The target was a 3'-5' exonuclease from a Magnetococcales bacterium, possibly a single domain of it: MARVGPEGSEPGRGRREGSGGEGNSPSAVGGEGLSLPAEYAAKLSKDEINRLPIRRWEGPVQVIEDEAGMERALRELVRERILGFDTETKPVFKKGVTHPPALVQLATASTVYLFRLGHLTDHSGLSCLLEDAGVLKVGVGLGEDAKRLRDVFSFEINGMVDLGEAACRVGLASRGLRSLAATFFRCRISKRAQCSNWESRELKPFQITYAATDAWISRELFLFMQGLGLFDPDPLVGGRCAS

The starting design was a 71-residue minibinder: MTKEFKFTFPELGLTLTALVIPEDPEENDYYLMFRLEDGTVIVVPVPDRPPTEEEVKKIIKKYLKRYLKRE

Modelled complex:
Amino acid sequence: MARVGPEGSEPGRGRREGSGGEGNSPSAVGGEGLSLPAEYAAKLSKDEINRLPIRRWEGPVQVIEDEAGMERALRELVRERILGFDTETKPVFKKGVTHPPALVQLATASTVYLFRLGHLTDHSGLSCLLEDAGVLKVGVGLGEDAKRLRDVFSFEINGMVDLGEAACRVGLASRGLRSLAATFFRCRISKRAQCSNWESRELKPFQITYAATDAWISRELFLFMQGLGLFDPDPLVGGRCAS
Amino acid sequence: MTKEFKFTFPELGLTLTALVIPEDPEENDYYLMFRLEDGTVIVVPVPDRPPTEEEVKKIIKKYLKRYLKRE
């Protein structure tokens, strides 16, 4: 259970831009009003994170492997304003080999959709949804995900909100999804399926749960951080760390 | 060791198969997985011990009730 602490975690003027002391120049300095409650400011060690209770997505998942499934999913997804976003790619263990993104995950409040890109022949509906800046795609490390999707599938992704960049803006040392979940939700998210074969003919239950959890928790983190005032209240396009 | 259960829900006109799949024998974690007619997959972690047939049916009813309410 995450606590919403007092505003105004200002580390003071002790941090310098680009040099020792504090690394990034995080500041919740007057005027702009961006502040992180003190309870979230400290970086958790790996041991501390490992002792936290695990959280997983336990709701419905739609695994989209054909065009009928795609059509049904898109009818629901176009109604959304905020989608948790992630991708999965089969790991590379051999130099010179690359794999295309195998999976795109989109999470709503009630359902997570897993699009198996290699099983779909027409990606245009998904591409249109990703291009729609009116629908936020929230997650961590979105720039790398967007680059791979653009390079392989020519998907253009708009409306991205990177939670790690937002964390950077308010001075958090750790920007990864698991660190953010530990920081804000005092929970641990498993990495077990991270290096599994995402191109398998059928996804295993642990892969389904893993992929769904990452997208779902990204959406939950966005909403929580938004409630703390860490994102620009202007139309759903704010919230980048350097903005 | 995967266990399979078949259920009929006459009030919903639905028959489905549910699988209870060990996730990690060392942690005694299991997954309950079932598929709806529209292709939706429900994967529910079941910690600590394998669920009984009665428990599986209860879990499925809970999700079907939620699924139907959204229609």

The site ran along the target's V61–Q62 strand and took in a nearby helix bearing P205, F206 and I208. The binder's fourth strand lay against it, with V41 forming a backbone hydrogen bond to target V61. Binder I21, Y31 and V43 rested on the helix, and binder E23 made a salt bridge with target R192. All structures and binding effects here were computed, not measured, and may be mistaken. Each round tested one binder substitution against the reference, the best design up to that point.

The first round tried Y31E, and the variant's predicted affinity was lower than the reference's. The tyrosine, on the third strand, had packed against target P205 and F206, whereas the glutamate variant could not be placed reliably. A carboxylate was probably a poor replacement for an aromatic ring on this nonpolar patch.

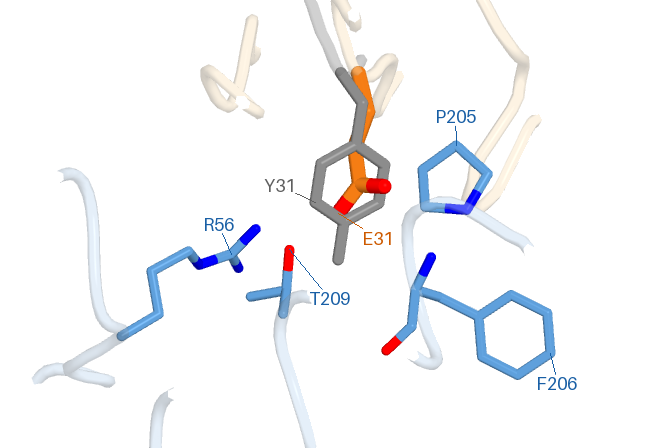
Y31E near target R56, P205, F206 and T209, with the old side chain gray, the new one orange and target residues blue. The close-ups each come from a single predicted structure, whose polar contacts are dashed; the description keeps to bonds found in a majority of the models.

With M33Q, the modelled grip on the target was far tighter than before. Both side chains at this third-strand position only grazed target P205, but the whole binder shifted. Binder R35 gained a salt bridge with target E65, and binder D38 settled against target A68 and G69. Meanwhile, binder E23 left target R192, and binder T40 lost its hydrogen bond to target Q62. The benefit seemed to come from the new pose, though the contacts did not show why glutamine favored it. This variant became the reference.

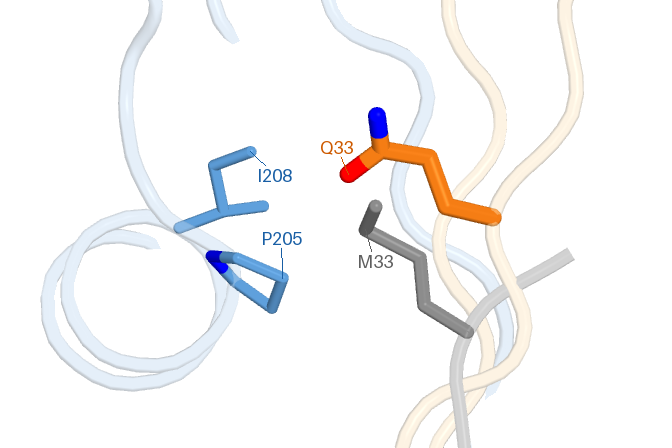
M33Q beside target P205 and I208.

In the I42V variant, the binder's predicted hold was weaker. The fourth-strand isoleucine had packed on target Q62, while the valine, one carbon shorter, lay on P60. The pose slid back toward the starting arrangement, with binder V41 again bonded to target V61. Binder D38 found a backbone hydrogen bond to target R72, but lost its packing on A68 and G69, and the R35 salt bridge broke.

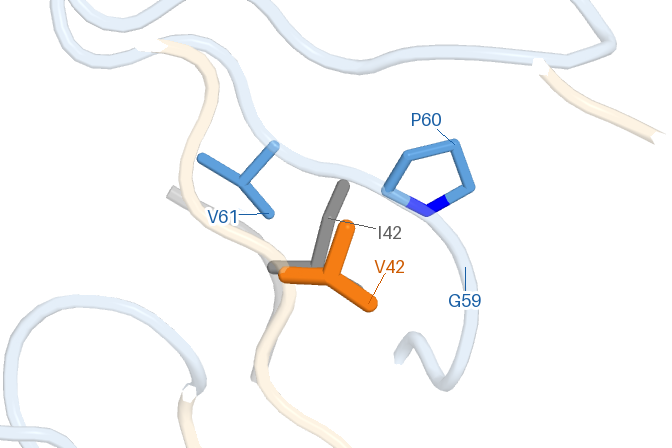
I42V with target G59, P60 and V61, the old binder laid onto the new pose.

Next came Y67K, whose computed affinity fell far below the reference's. From the binder's helix, the tyrosine had both packed on target Q62 and hydrogen-bonded to it. With lysine, no dependable binding pose emerged. A flexible, charged chain presumably could not reproduce the ring's flat surface and well-positioned hydroxyl.

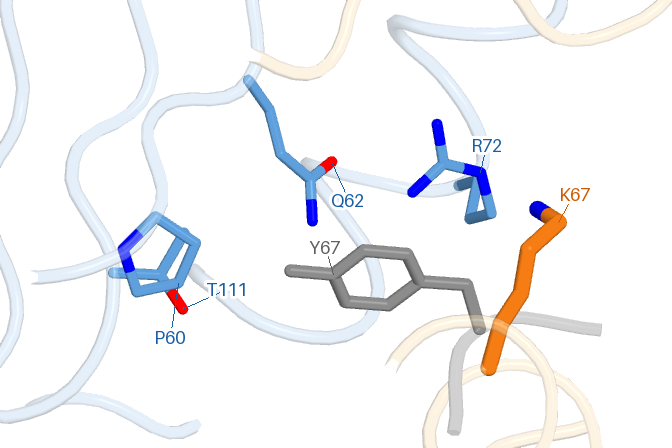
Y67K with target P60, Q62, R72 and T111, the variant laid onto the earlier design's pose.

The R35K variant's grip was predicted to be much looser. Arginine had reached from the third strand to target E65, but lysine kept no lasting contact, and the return of the salt bridge between binder E23 and target R192 did not compensate. Since both side chains are positive, arginine's longer reach and forked hydrogen-bonding head probably made the difference.

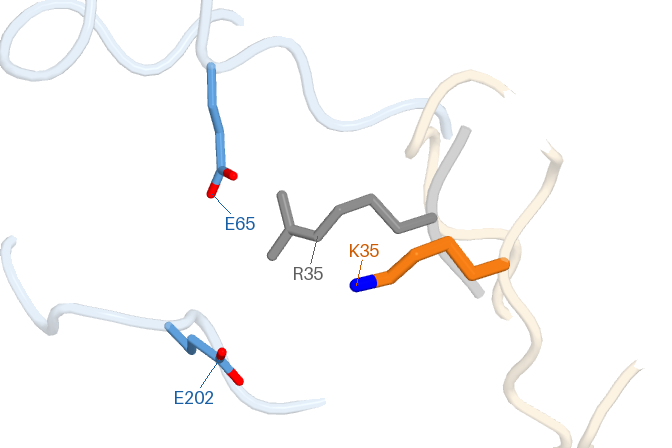
R35K with target E65 and E202.

I21Y left the modelled hold far weaker. The second-strand isoleucine had only brushed target P205, yet the tyrosine variant had no trustworthy pose. Losing so light a contact seemed too small a cause, and the bulky ring more likely crowded the interface or the binder's own sheet.

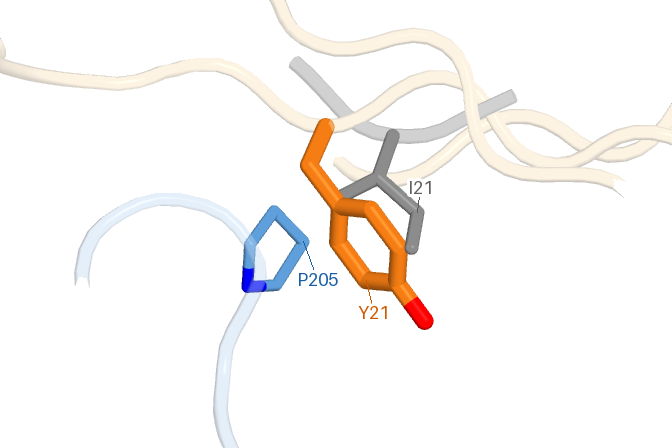
I21Y next to target P205.

For D29Q, predicted affinity was higher than the reference's. At this third-strand position, a salt bridge to target R56 became a hydrogen bond to the same residue. The longer, neutral amide may have met the arginine more comfortably, or avoided repulsion from the target's nearby E58. The substitution was carried forward alongside M33Q.

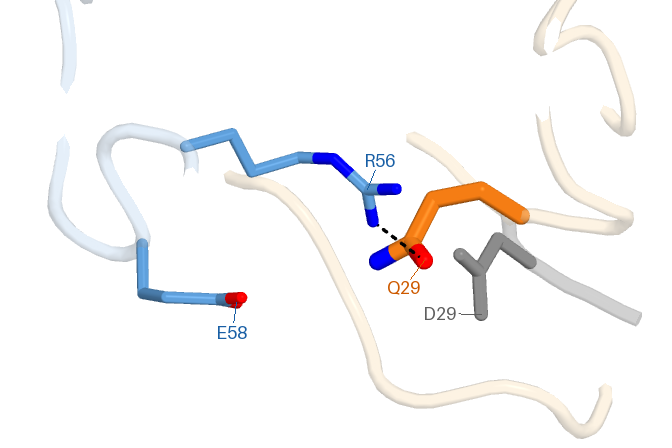
D29Q with target R56 and E58.

I42V was then tried on this new reference, and the computed grip was looser. Isoleucine's packing on target Q62 gave way to glancing contacts with P60, V61 and Q62. Binder Y67 also stopped packing on Q62, although binder Y63 gained a hydrogen bond to it. The extra carbon apparently helped keep this region snug.

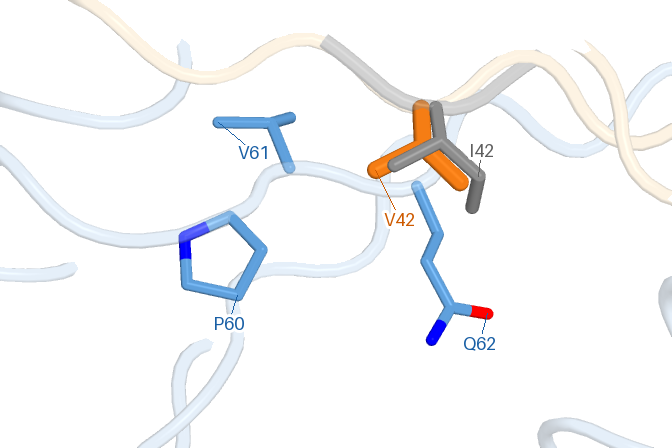
I42V against target P60, V61 and Q62.

In the K6E variant, the predicted hold was essentially unchanged, and the reference stayed. Neither residue at this first-strand position engaged the target steadily, which may explain why the charge reversal mattered so little. A salt bridge between binder E27 and target R56 disappeared without evident cost.

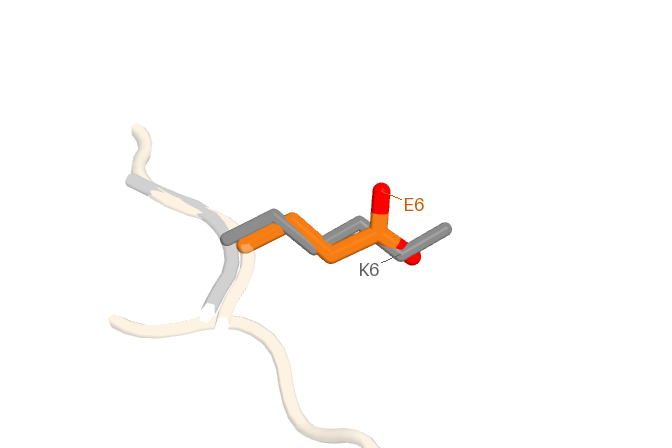
K6E, with no target residue close enough to be drawn.

G39R gave about the same computed affinity as the reference and was not kept. The fourth-strand glycine had skimmed target E65 and D66, and the arginine packed on D66 without forming a salt bridge. Binder D38 also came close to D66, and repulsion between the two acids may have offset any gain.

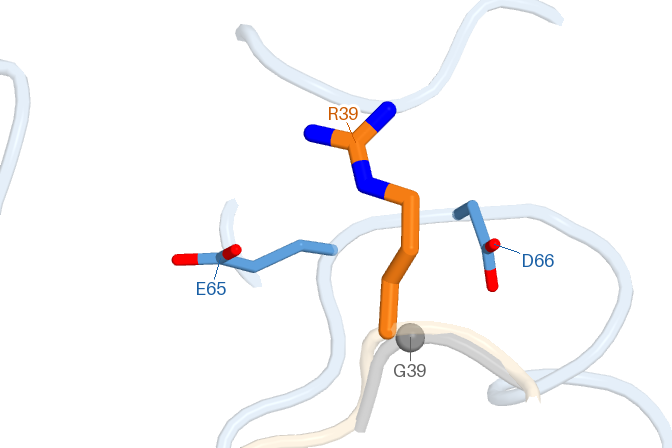
G39R near target E65 and D66.

The V41L variant's modelled grip was tighter than before. In the shifted pose, this fourth-strand position packed on target V63 and shared a backbone hydrogen bond with it, and leucine preserved both contacts. The larger side chain plausibly filled the nonpolar space better, though no new contact confirmed this. The salt bridge from binder E27 to target R56 was lost here too. V41L joined the reference.

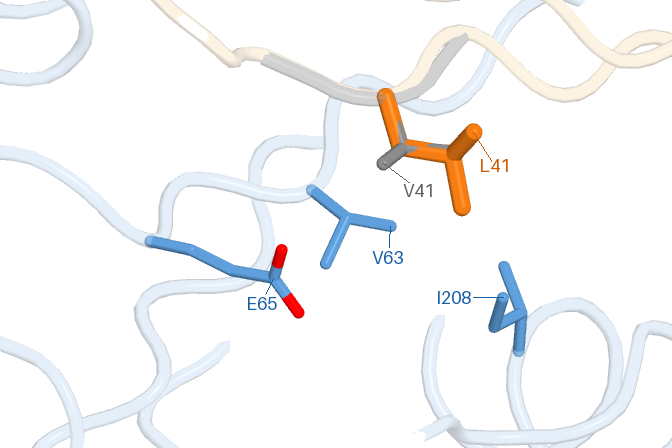
V41L with target V63, E65 and I208.

With leucine now next door, I42V weakened the predicted hold. Valine again traded firm packing on target Q62 for light contact with P60, V61 and Q62. Binder D38 came away from target A68 and G69, and binder T40 from I64. New contacts from binder Y31 to target F206 and from binder Y63 to target Q62 did not make up for this. Valine had now fared worse in three backgrounds, suggesting that isoleucine's length helped seat the strand.

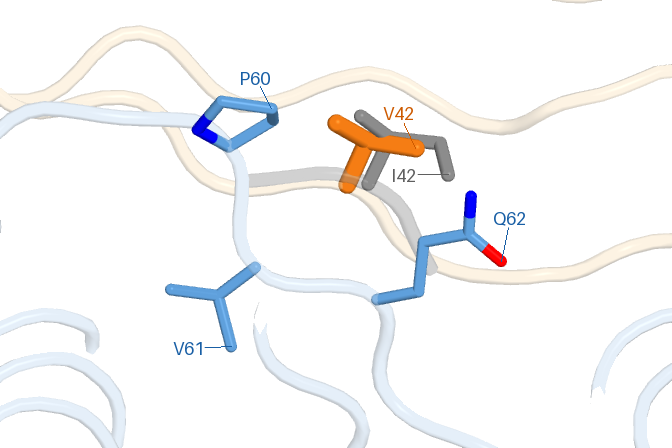
I42V in the L41 background, with target P60, V61 and Q62.

The Y63H variant's affinity was computed to be lower than the reference's. Both rings packed from the binder's helix onto target P60, and binder Y67 even gained a hydrogen bond to target Q62. The contacts alone did not explain the drop, but the smaller, more polar histidine may have covered the proline less well.

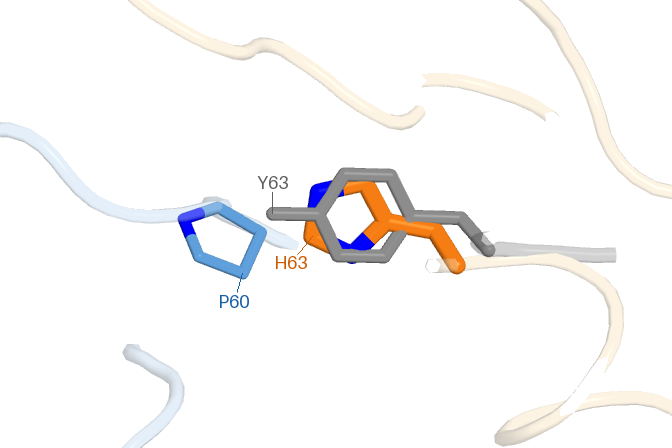
Y63H against target P60.

After R70S, the predicted grip was no tighter or looser than before, and the substitution was set aside. The arginine, in the binder's tail, had packed on target E76 and formed a salt bridge with it, while also lying near the positive R79. Serine scarcely reached E76. Giving up an attraction and a repulsion together may have evened out.

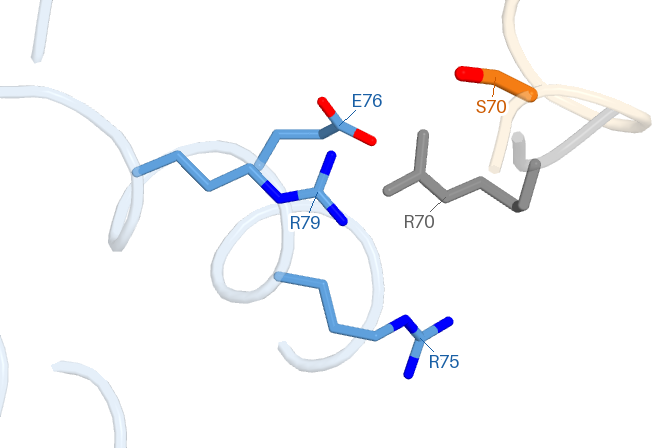
R70S with target R75, E76 and R79.

In the I21P variant, the modelled hold was about the same, so isoleucine stayed. Proline gave up the packing on target P205. Binder E23 also lost target R192 and F206, and binder R70 stopped packing on E76. In exchange, binder D24 took over the salt bridge to R192, and binder E27 made a salt bridge and a backbone hydrogen bond with target R56. Together with I21Y, this suggested that the position tolerated a lost contact better than added bulk.

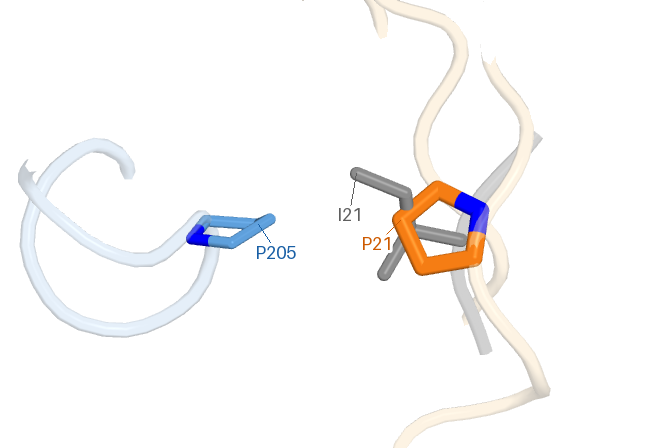
I21P next to target P205.

E71Y left the predicted affinity about level with the reference's and was not adopted. Neither side chain at the binder's C-terminus made steady contact with the target, so the ring apparently had nothing to pack against.

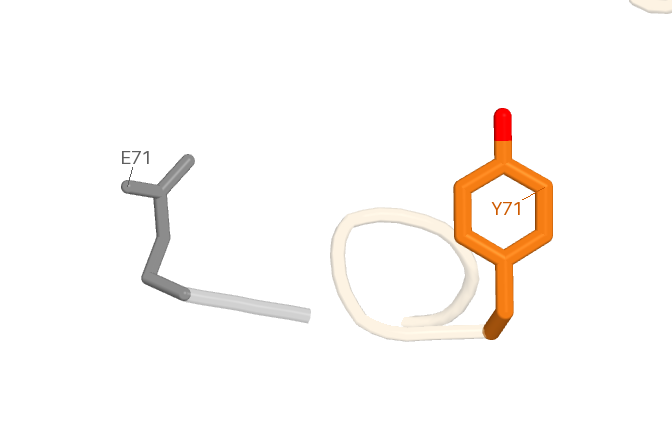
E71Y, with the old binder laid onto the new pose and no target residue close enough to be drawn.

The best design overall combined M33Q, D29Q and V41L. It had a confidently modelled interface and was predicted to bind far better than the start. Its sequence was: MTKEFKFTFPELGLTLTALVIPEDPEENQYYLQFRLEDGTLIVVPVPDRPPTEEEVKKIIKKYLKRYLKRE

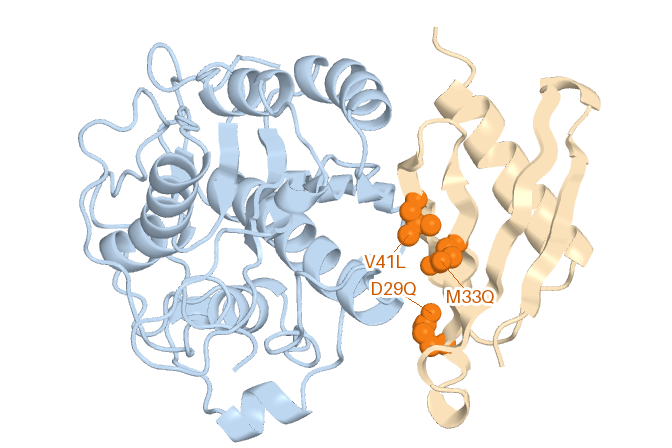
The final complex, with the target pale blue, the binder pale orange and the side chains that differ from the start as orange spheres.

For this target, the predictions favored a binder strand paired with the target's own, through backbone hydrogen bonds from binder L41 to target V63 and from binder V43 to target V61. Along that strand, leucine at 41 and isoleucine at 42 did better than valine. Tyrosines were preferred at binder positions 31, 63 and 67, covering target P205, P60 and Q62 respectively. Among polar residues, the models favored arginine at 35 to reach target E65, glutamine at 29 to meet target R56, and glutamine at 33, which brought the shifted pose.

The predictions argued against charged replacements for Y31 or Y67, histidine at 63, lysine at 35 and a bulky ring at 21. The substitutions tried at binder positions 6, 39, 70 and 71 made little computed difference.